The target is the bacterial DNA-directed RNA polymerase sigma-70 factor.

Target sequence: MTEQEQQHVFEKWLSQYKGLIFKIVRAYAVAAMDQDDLFQEIVIQVWRSIPRFREESAVITWLYRISLNTAIKWSTRERKRFYDEPIEKAEHVLLEGHPIDNRLTWLYEEIHKLDEIDRSLTLLLLDGFSYKEMAVILGITESNVGVKINRIKKQLISKSKTYSYDGV

Starting minibinder sequence: DQNSKQARAAILIESADAYLQDGDFDQAEHYLNRFEEVFANAEANLDPDDPANAEAAELLRELKTDGRRVRRELRAQ

Predicted complex (target, then binder):
Amino acid sequence: MTEQEQQHVFEKWLSQYKGLIFKIVRAYAVAAMDQDDLFQEIVIQVWRSIPRFREESAVITWLYRISLNTAIKWSTRERKRFYDEPIEKAEHVLLEGHPIDNRLTWLYEEIHKLDEIDRSLTLLLLDGFSYKEMAVILGITESNVGVKINRIKKQLISKSKTYSYDGV
Amino acid sequence: DQNSKQARAAILIESADAYLQDGDFDQAEHYLNRFEEVFANAEANLDPDDPANAEAAELLRELKTDGRRVRRELRAQ
């Protein structure tokens, strides 16, 4: 694949699927600087993935696989960096109970509170993937997907009721 | 697989409502349209006369109410 061919595919994929990448970035990174960092890292991995794409899967499935794996690895490095830093508190650590200024922020904060695999499952649910497809994308069993989704459903529905009806 | 349909519907309507409140009406309608399709399927495949479905039926009623509200608010835009 020539660099010109790769650039053409890259521009096409970003034009069509940038919203997918933003959704992942919002779920994995809270601070704006972290969001910029994660977005750039995903874009680099998407670029690198183009010569390996064999068209045996849908482009959206391939992009989810690349982007979610990148976000999971990035999140792991971010936790390790935070753990290894001096206790002077890196300023990018958010305070417990940070004010939620709208429902979209609340939704992505609740998604961020899930562990990395459950975040990925929630995003894949939004885009209509089957349990089988989710299992393949994330490298877990279909049975494990089912158990995790039932838990995610109960957690998010319970929290949504509290937020929506917290007028008492 | 009813759990999958209900989980999908619940997350879709929360996303639609969130984008609506953020003023992103194109995304709000996108997620609301997906919700309505998934919800219709979930409702059609639930036997409301089976007592084992009481919790699921209650959730579908709540989702239906949310869907109507979000659609109404989106149309007002």
């Amino acid at each position: 694949m020539t660099e010109q061919e790769q650039q053409h595919v890259f521009e096409k994929w970003l034009s069509q699927y940038k919203g997918l990448i933003f959704k992942i970035v919002r779920a994995y990174a809270v601070a704006a600087m972290d969001q910029d960092d994660l977005f750039q890292e995903i874009v680099i991995q998407v670029w690198r993935s183009i010569p390996r794409f064999r068209e045996e899967s849908a482009v959206i499935t391939w992009l989810y696989r690349i982007s979610l794996n990148t976000a999971i690895k990035w999140s792991t490095r971010e936790r390790k960096r935070f753990y290894d830093e001096p206790i002077e508190k890196a300023e990018h650590v958010l305070l417990e109970g940070h004010p939620i200024d709208n429902r979209l922020t609340w939704l992505y904060e609740e998604i961020h509170k899930l562990d990395e695999i459950d975040r990925s499952l929630t995003l894949l649910l939004l885009d209509g993937f089957s349990y089988k497809e989710m299992a393949v994308i994330l490298g877990i069993t279909e049975s494990n997907v089912g158990v995790k989704i039932n838990r995610i459903k109960k957690q998010l529905i319970s929290k949504s009721k509290t937020y929506s009806y917290d007028g008492v | 697989d009813q759990n999958s349909k209900q989980a999908r519907a619940a997350i879709l309507i929360e996303s639609a409502d969130a984008y609506l409140q953020d003023g992103d009406f194109d995304q709000a309608e996108h997620y609301l349209n997906r919700f309505e399709e998934v919800f219709a399927n979930a409702e059609a495949n639930l036997d409301p006369d089976d007592p084992a479905n009481a919790e699921a039926a209650e959730l579908l009623r709540e989702l239906k109410t949310d869907g109507r509200r979000v659609r109404r608010e989106l149309r007002a835009q």

Every structure and binding effect described here is computed, not measured.

## Trial 1: A7L

The A7L variant is predicted to be a worse binder than the parent sequence, here the starting design. The edit enlarges a small side chain in binder helix 1. Neither design can be placed reliably on the target, so contacts cannot explain the loss. A7 stays.

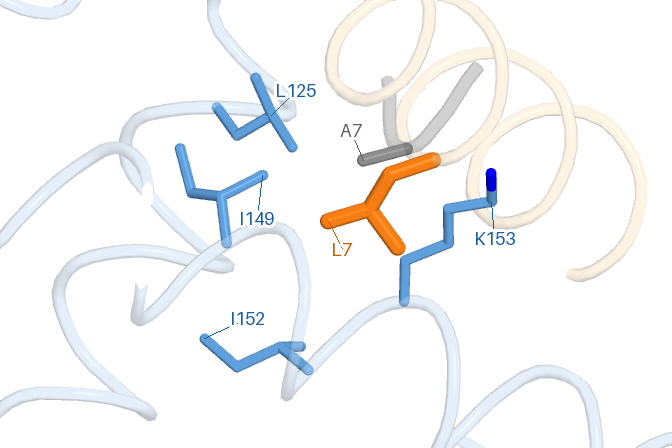
A7L, with the old side chain in gray, the new one in orange, and target L125, I149, I152 and K153 in blue. Here and below, any dashes link polar atoms that lie close in one sampled model; the text follows the consensus of the predictions, so the two can differ.

## Trial 2: R8L and R34E

Judged against the parent sequence, the variant with R8L and R34E has a looser predicted hold on the target. Binder helices 1 and 2 each lose a positive charge, and helix 2 gains a negative one. With two edits and no dependable complex before or after, we cannot assign blame. Both are dropped.

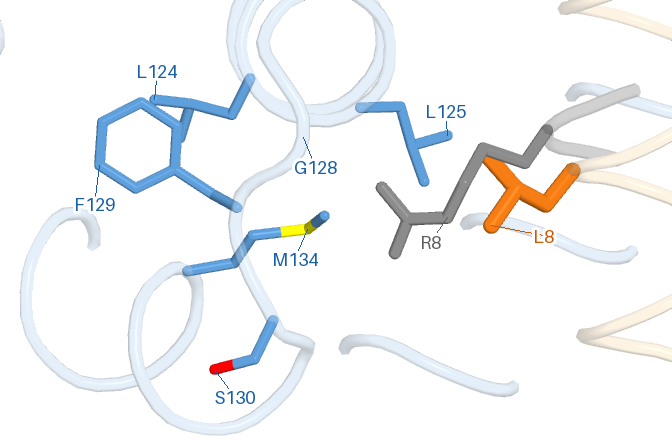
R8L with target L125, G128, F129 and their neighbours.

## Trial 3: D66R

The way I see it, D66R is a predicted gain for binding. The binder now has a well-defined position, with R66 in helix 3 hydrogen-bonding to target S160, despite lying near the likewise positive target R103. That bond may help, but so may simply removing aspartate, a poor helix former. D66R joins the parent sequence.

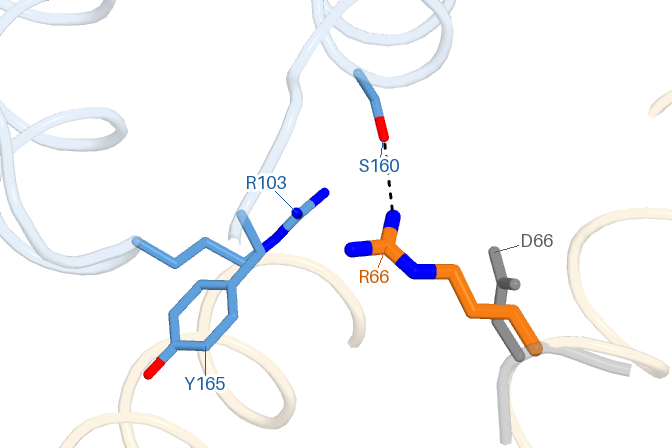
D66R with target R103, S160 and Y165.

## Trial 4: I11H

Binding-wise, the I11H variant is predicted to be severely impaired. In the parent sequence, I11 of helix 1 nestles against target T122, L126 and L156; with histidine, the binder's placement becomes uncertain. A polar ring probably suits this largely hydrophobic patch badly. I11 stays.

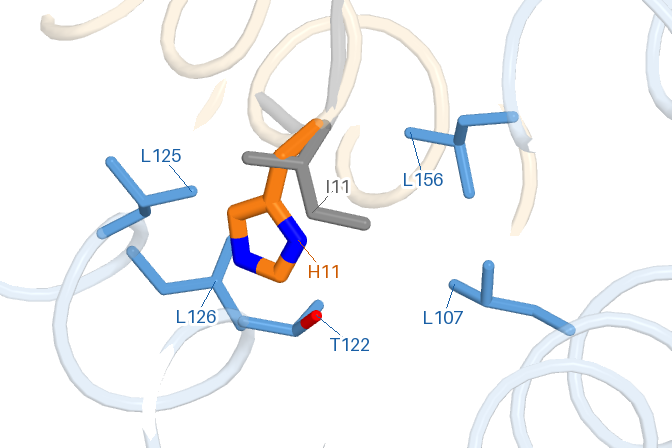
I11H laid onto the parent's pose, with target T122, L126 and L156.

## Trial 5: E14A

The E14A variant is modelled as a far worse binder than the parent sequence. E14, in binder helix 1, forms a salt bridge with target R103, hydrogen-bonds to target S160 and rests against target W106 and L156. Alanine can make neither polar interaction, which likely explains why no convincing complex emerges. E14 stays.

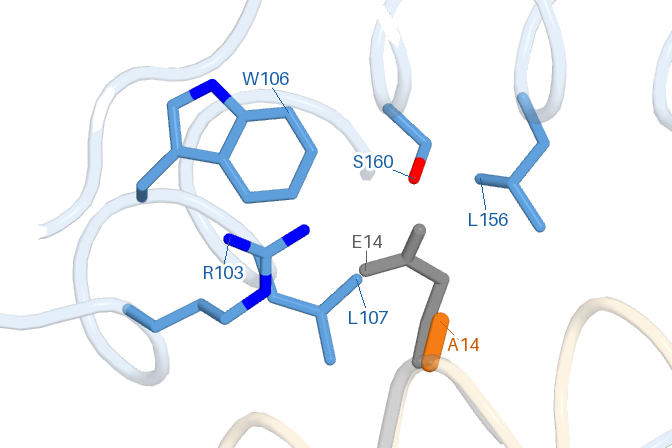
E14A laid onto the parent's pose, with target R103, W106, L156 and S160.

## Trial 6: L12K

Compared with the parent sequence, the L12K variant's computed hold is much looser. Binder L12, in helix 1, lies against target L126, whereas the lysine variant finds no settled position. Covering a leucine with a charged side chain is presumably costly, since the charge prefers water. The edit is discarded.

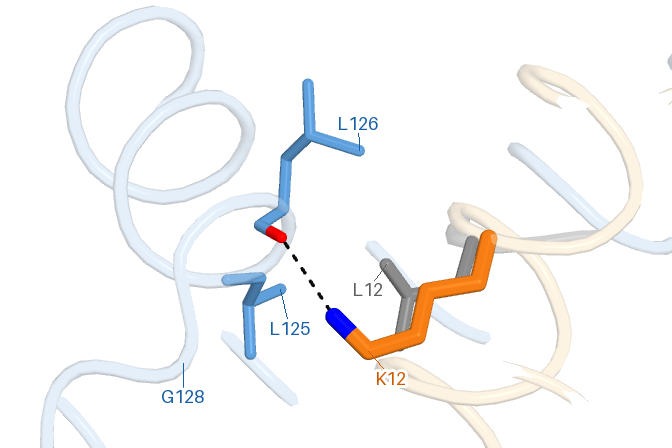
L12K with target L125, L126 and G128.

## Trial 7: I11V

I read I11V as roughly a non-event for predicted binding. Binder I11 contacts target T122, L126 and L156, while the smaller valine contacts target L125 and L126. Set beside histidine, this suggests that an aliphatic side chain matters more here than its exact size. The parent sequence keeps I11.

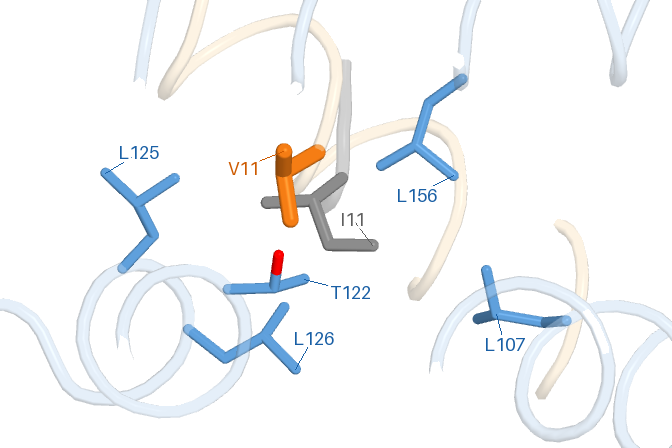
I11V with target T122, L125, L126 and L156.

## Trial 8: A18Y

In binding terms, the A18Y variant is expected to be greatly impaired. Binder A18, in helix 1, sits against target R103 and L104, and with tyrosine the complex is no longer well defined. The likely cause is crowding: a gap that fits a methyl group may not take a ring. A18 stays.

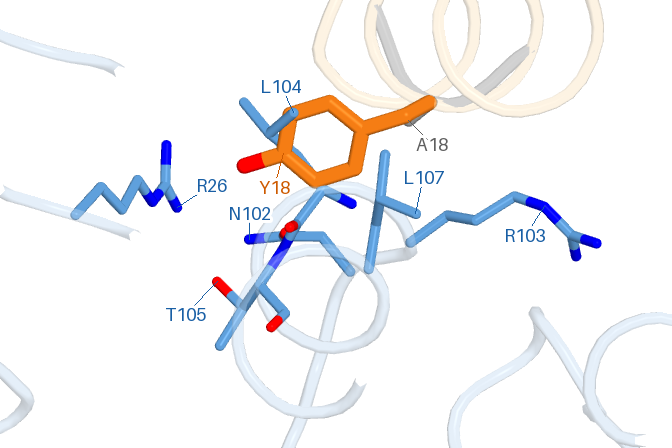
A18Y laid onto the parent's pose, with target N102, R103, L104 and their neighbours.

## Trial 9: I11L and S15V

The variant with I11L and S15V is predicted to be a better binder than the parent sequence. Both edits lie in helix 1. Binder L11 meets target T122, L126 and L156, just as isoleucine does. Binder S15 only grazes target L107 and L126, whereas valine packs against both. A nonpolar group beside these leucines plausibly helps, but neither edit is tested alone. Both are carried forward.

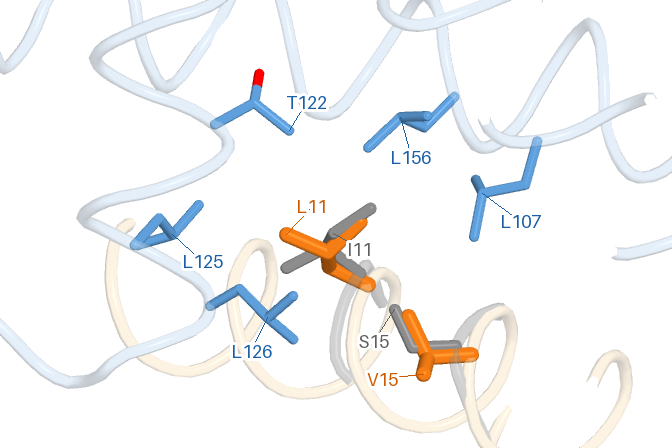
I11L and S15V with target L107, T122, L125, L126 and L156.

## Trial 10: R66F

Judged against the parent sequence, the R66F variant's modelled hold is looser. In binder helix 3, phenylalanine removes the like-charge pairing with target R103, but loses the hydrogen bond to target S160 and makes no lasting contact. The cost may come from the lost bond or from a bulky ring with no partner. R66 stays.

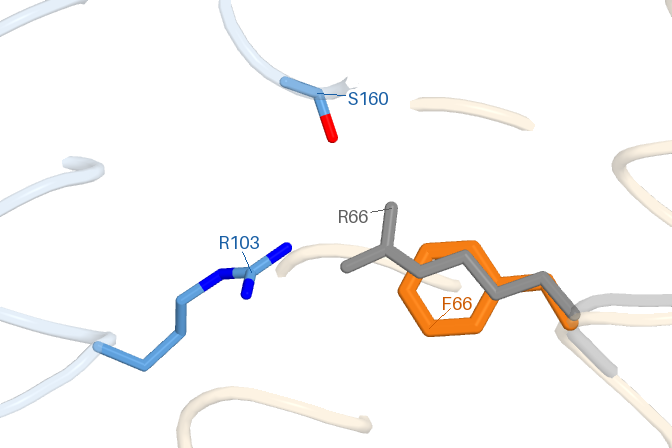
R66F with target R103 and S160.

## Trial 11: S4L

As I see it, S4L is a gain for computed binding. Near the start of binder helix 1, serine and leucine both touch target Y131 and hydrogen-bond to it through their backbone. The partner is unchanged, so the reason is uncertain, though leucine may cover the aromatic ring better. S4L enters the parent sequence.

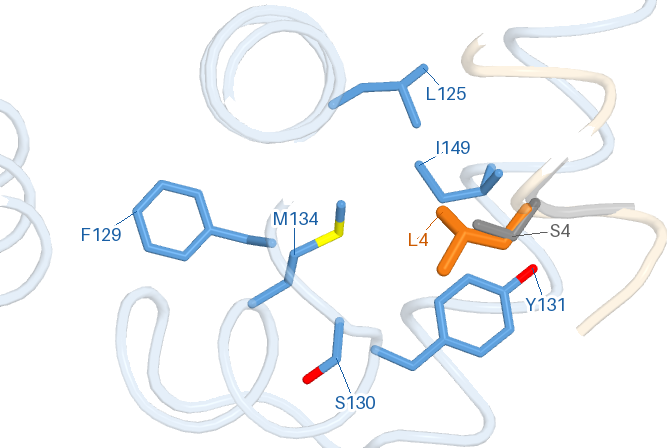
S4L with target Y131 and nearby L125, F129 and M134.

## Trial 12: Q21F

Binding-wise, the Q21F variant is predicted to be essentially unchanged. Binder Q21, in helix 1, just brushes target R103, while phenylalanine lies against it. Aromatic rings can pair well with arginine, but this added contact brings no evident benefit. Q21 stays.

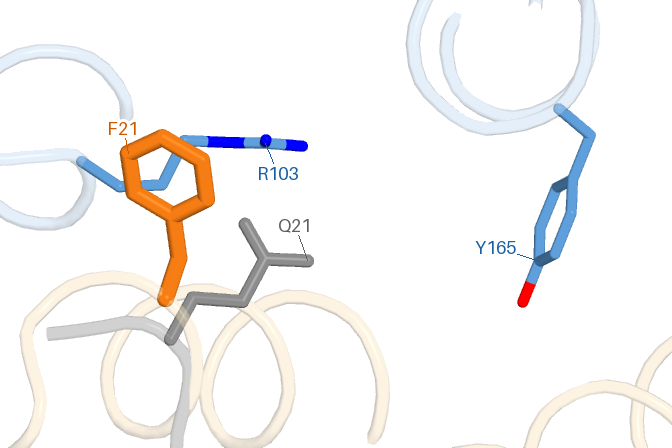
Q21F with target R103 and Y165.

## Trial 13: R34E

The R34E variant is modelled as about as good a binder as the parent sequence. Binder R34, in helix 2, hydrogen-bonds to the backbone of target L126; glutamate has no persistent contact. Binder R8 trades its bond to the backbone of target F129 for one to that of L126, perhaps compensating, while binder L4 loses its backbone bond to target Y131.

This points to R8L as the harmful edit in trial 2, although the parent sequence there is different. R34 stays.

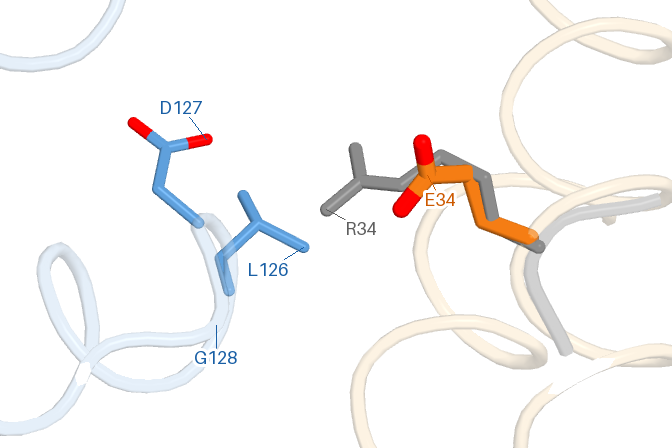
R34E with target L126, D127 and G128.

## Trial 14: Y19H and R66A

With Y19H and R66A, the predicted hold is neither clearly firmer nor looser than that of the parent sequence. In binder helix 1, histidine rests on target L104 as tyrosine does. In helix 3, alanine gives up both the bond to target S160 and the like-charge pairing with target R103.

Unless the edits offset each other, that bond seems dispensable. Arginine and alanine both favor helices more than aspartate or phenylalanine, which could account for the pattern at position 66. Neither edit is kept.

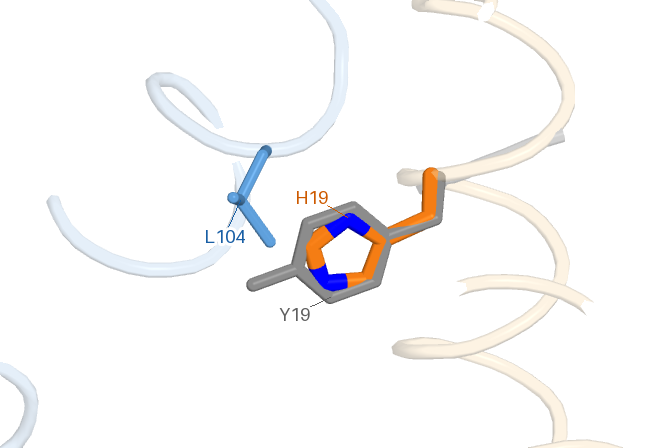
Y19H with target L104.

## Trial 15: N33D

To my eye, N33D is close to a non-event for modelled binding. Neither asparagine nor aspartate at this site in binder helix 2 engages the target consistently, so the added charge probably has little to act on. N33 stays.

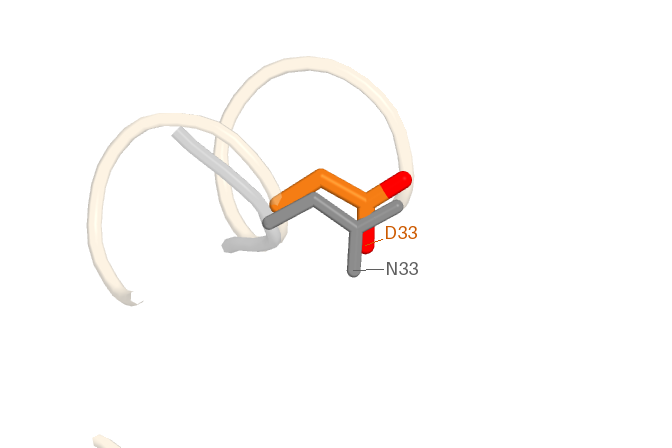
N33D, with no target residue close enough to draw.

## Trial 16: Q6W

As for binding, the Q6W variant is predicted to be impaired. Glutamine and tryptophan alike only skim target K153 from binder helix 1, but binder N3 loses its hydrogen bond to target Y131. The large ring may disturb the start of the helix while adding no useful packing. Q6 stays.

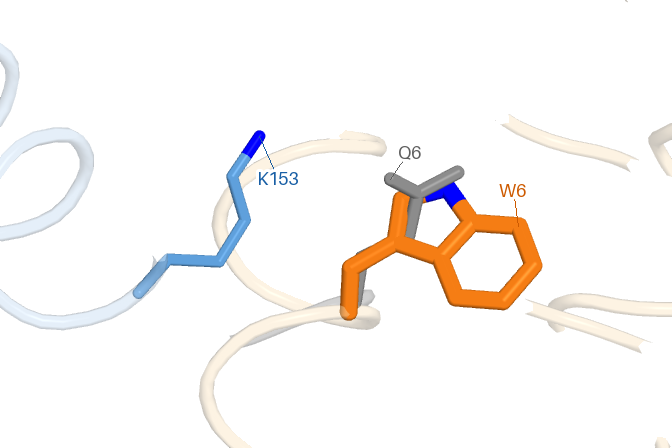
Q6W with target K153.

## What this target wants

The best design carries S4L, I11L, S15V and D66R. It has a confidently modelled interface and is predicted to bind far better than the start.

Final sequence: DQNLKQARAALLIEVADAYLQDGDFDQAEHYLNRFEEVFANAEANLDPDDPANAEAAELLRELKTRGRRVRRELRAQ

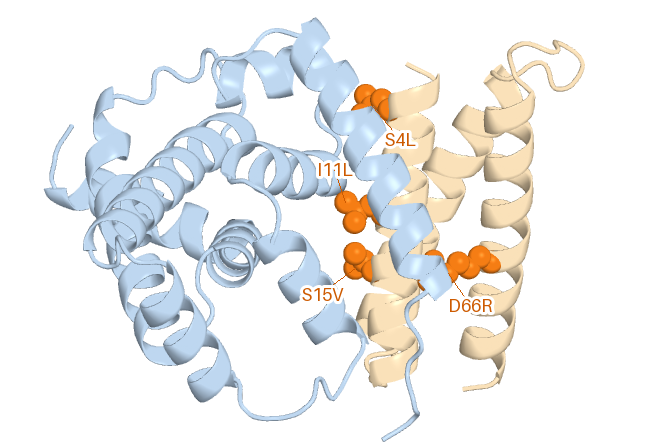
The final complex, with the target in pale blue, the binder in pale orange and side chains that differ from the start as orange spheres.

The predictions favor a hydrophobic face on binder helix 1. At its centre, binder L11, L12 and V15 converge on target L126, with L11 also reaching target T122, L125 and L156. Toward the ends, binder L4 covers target Y131 and binder Y19 meets target L104. Binder positions 7 and 18 appear to need small side chains.

The models surround this face with polar contacts. The best supported is binder E14, which pairs with target R103 and S160. Binder R8 bonds to the backbone of target L125 and F129, and binder N3 to target Y131 and K153. Binder D22, Y31, L59 and E62 also make contacts, but go untested. At binder position 66, arginine is favored over aspartate or phenylalanine, and alanine is tolerated alongside Y19H.

In the binder, the predictions argue against polar or charged residues at 11 and 12, losing the glutamate at 14, and added bulk at 6, 7 or 18. The edits tried at 21, 33 and 34 make little predicted difference.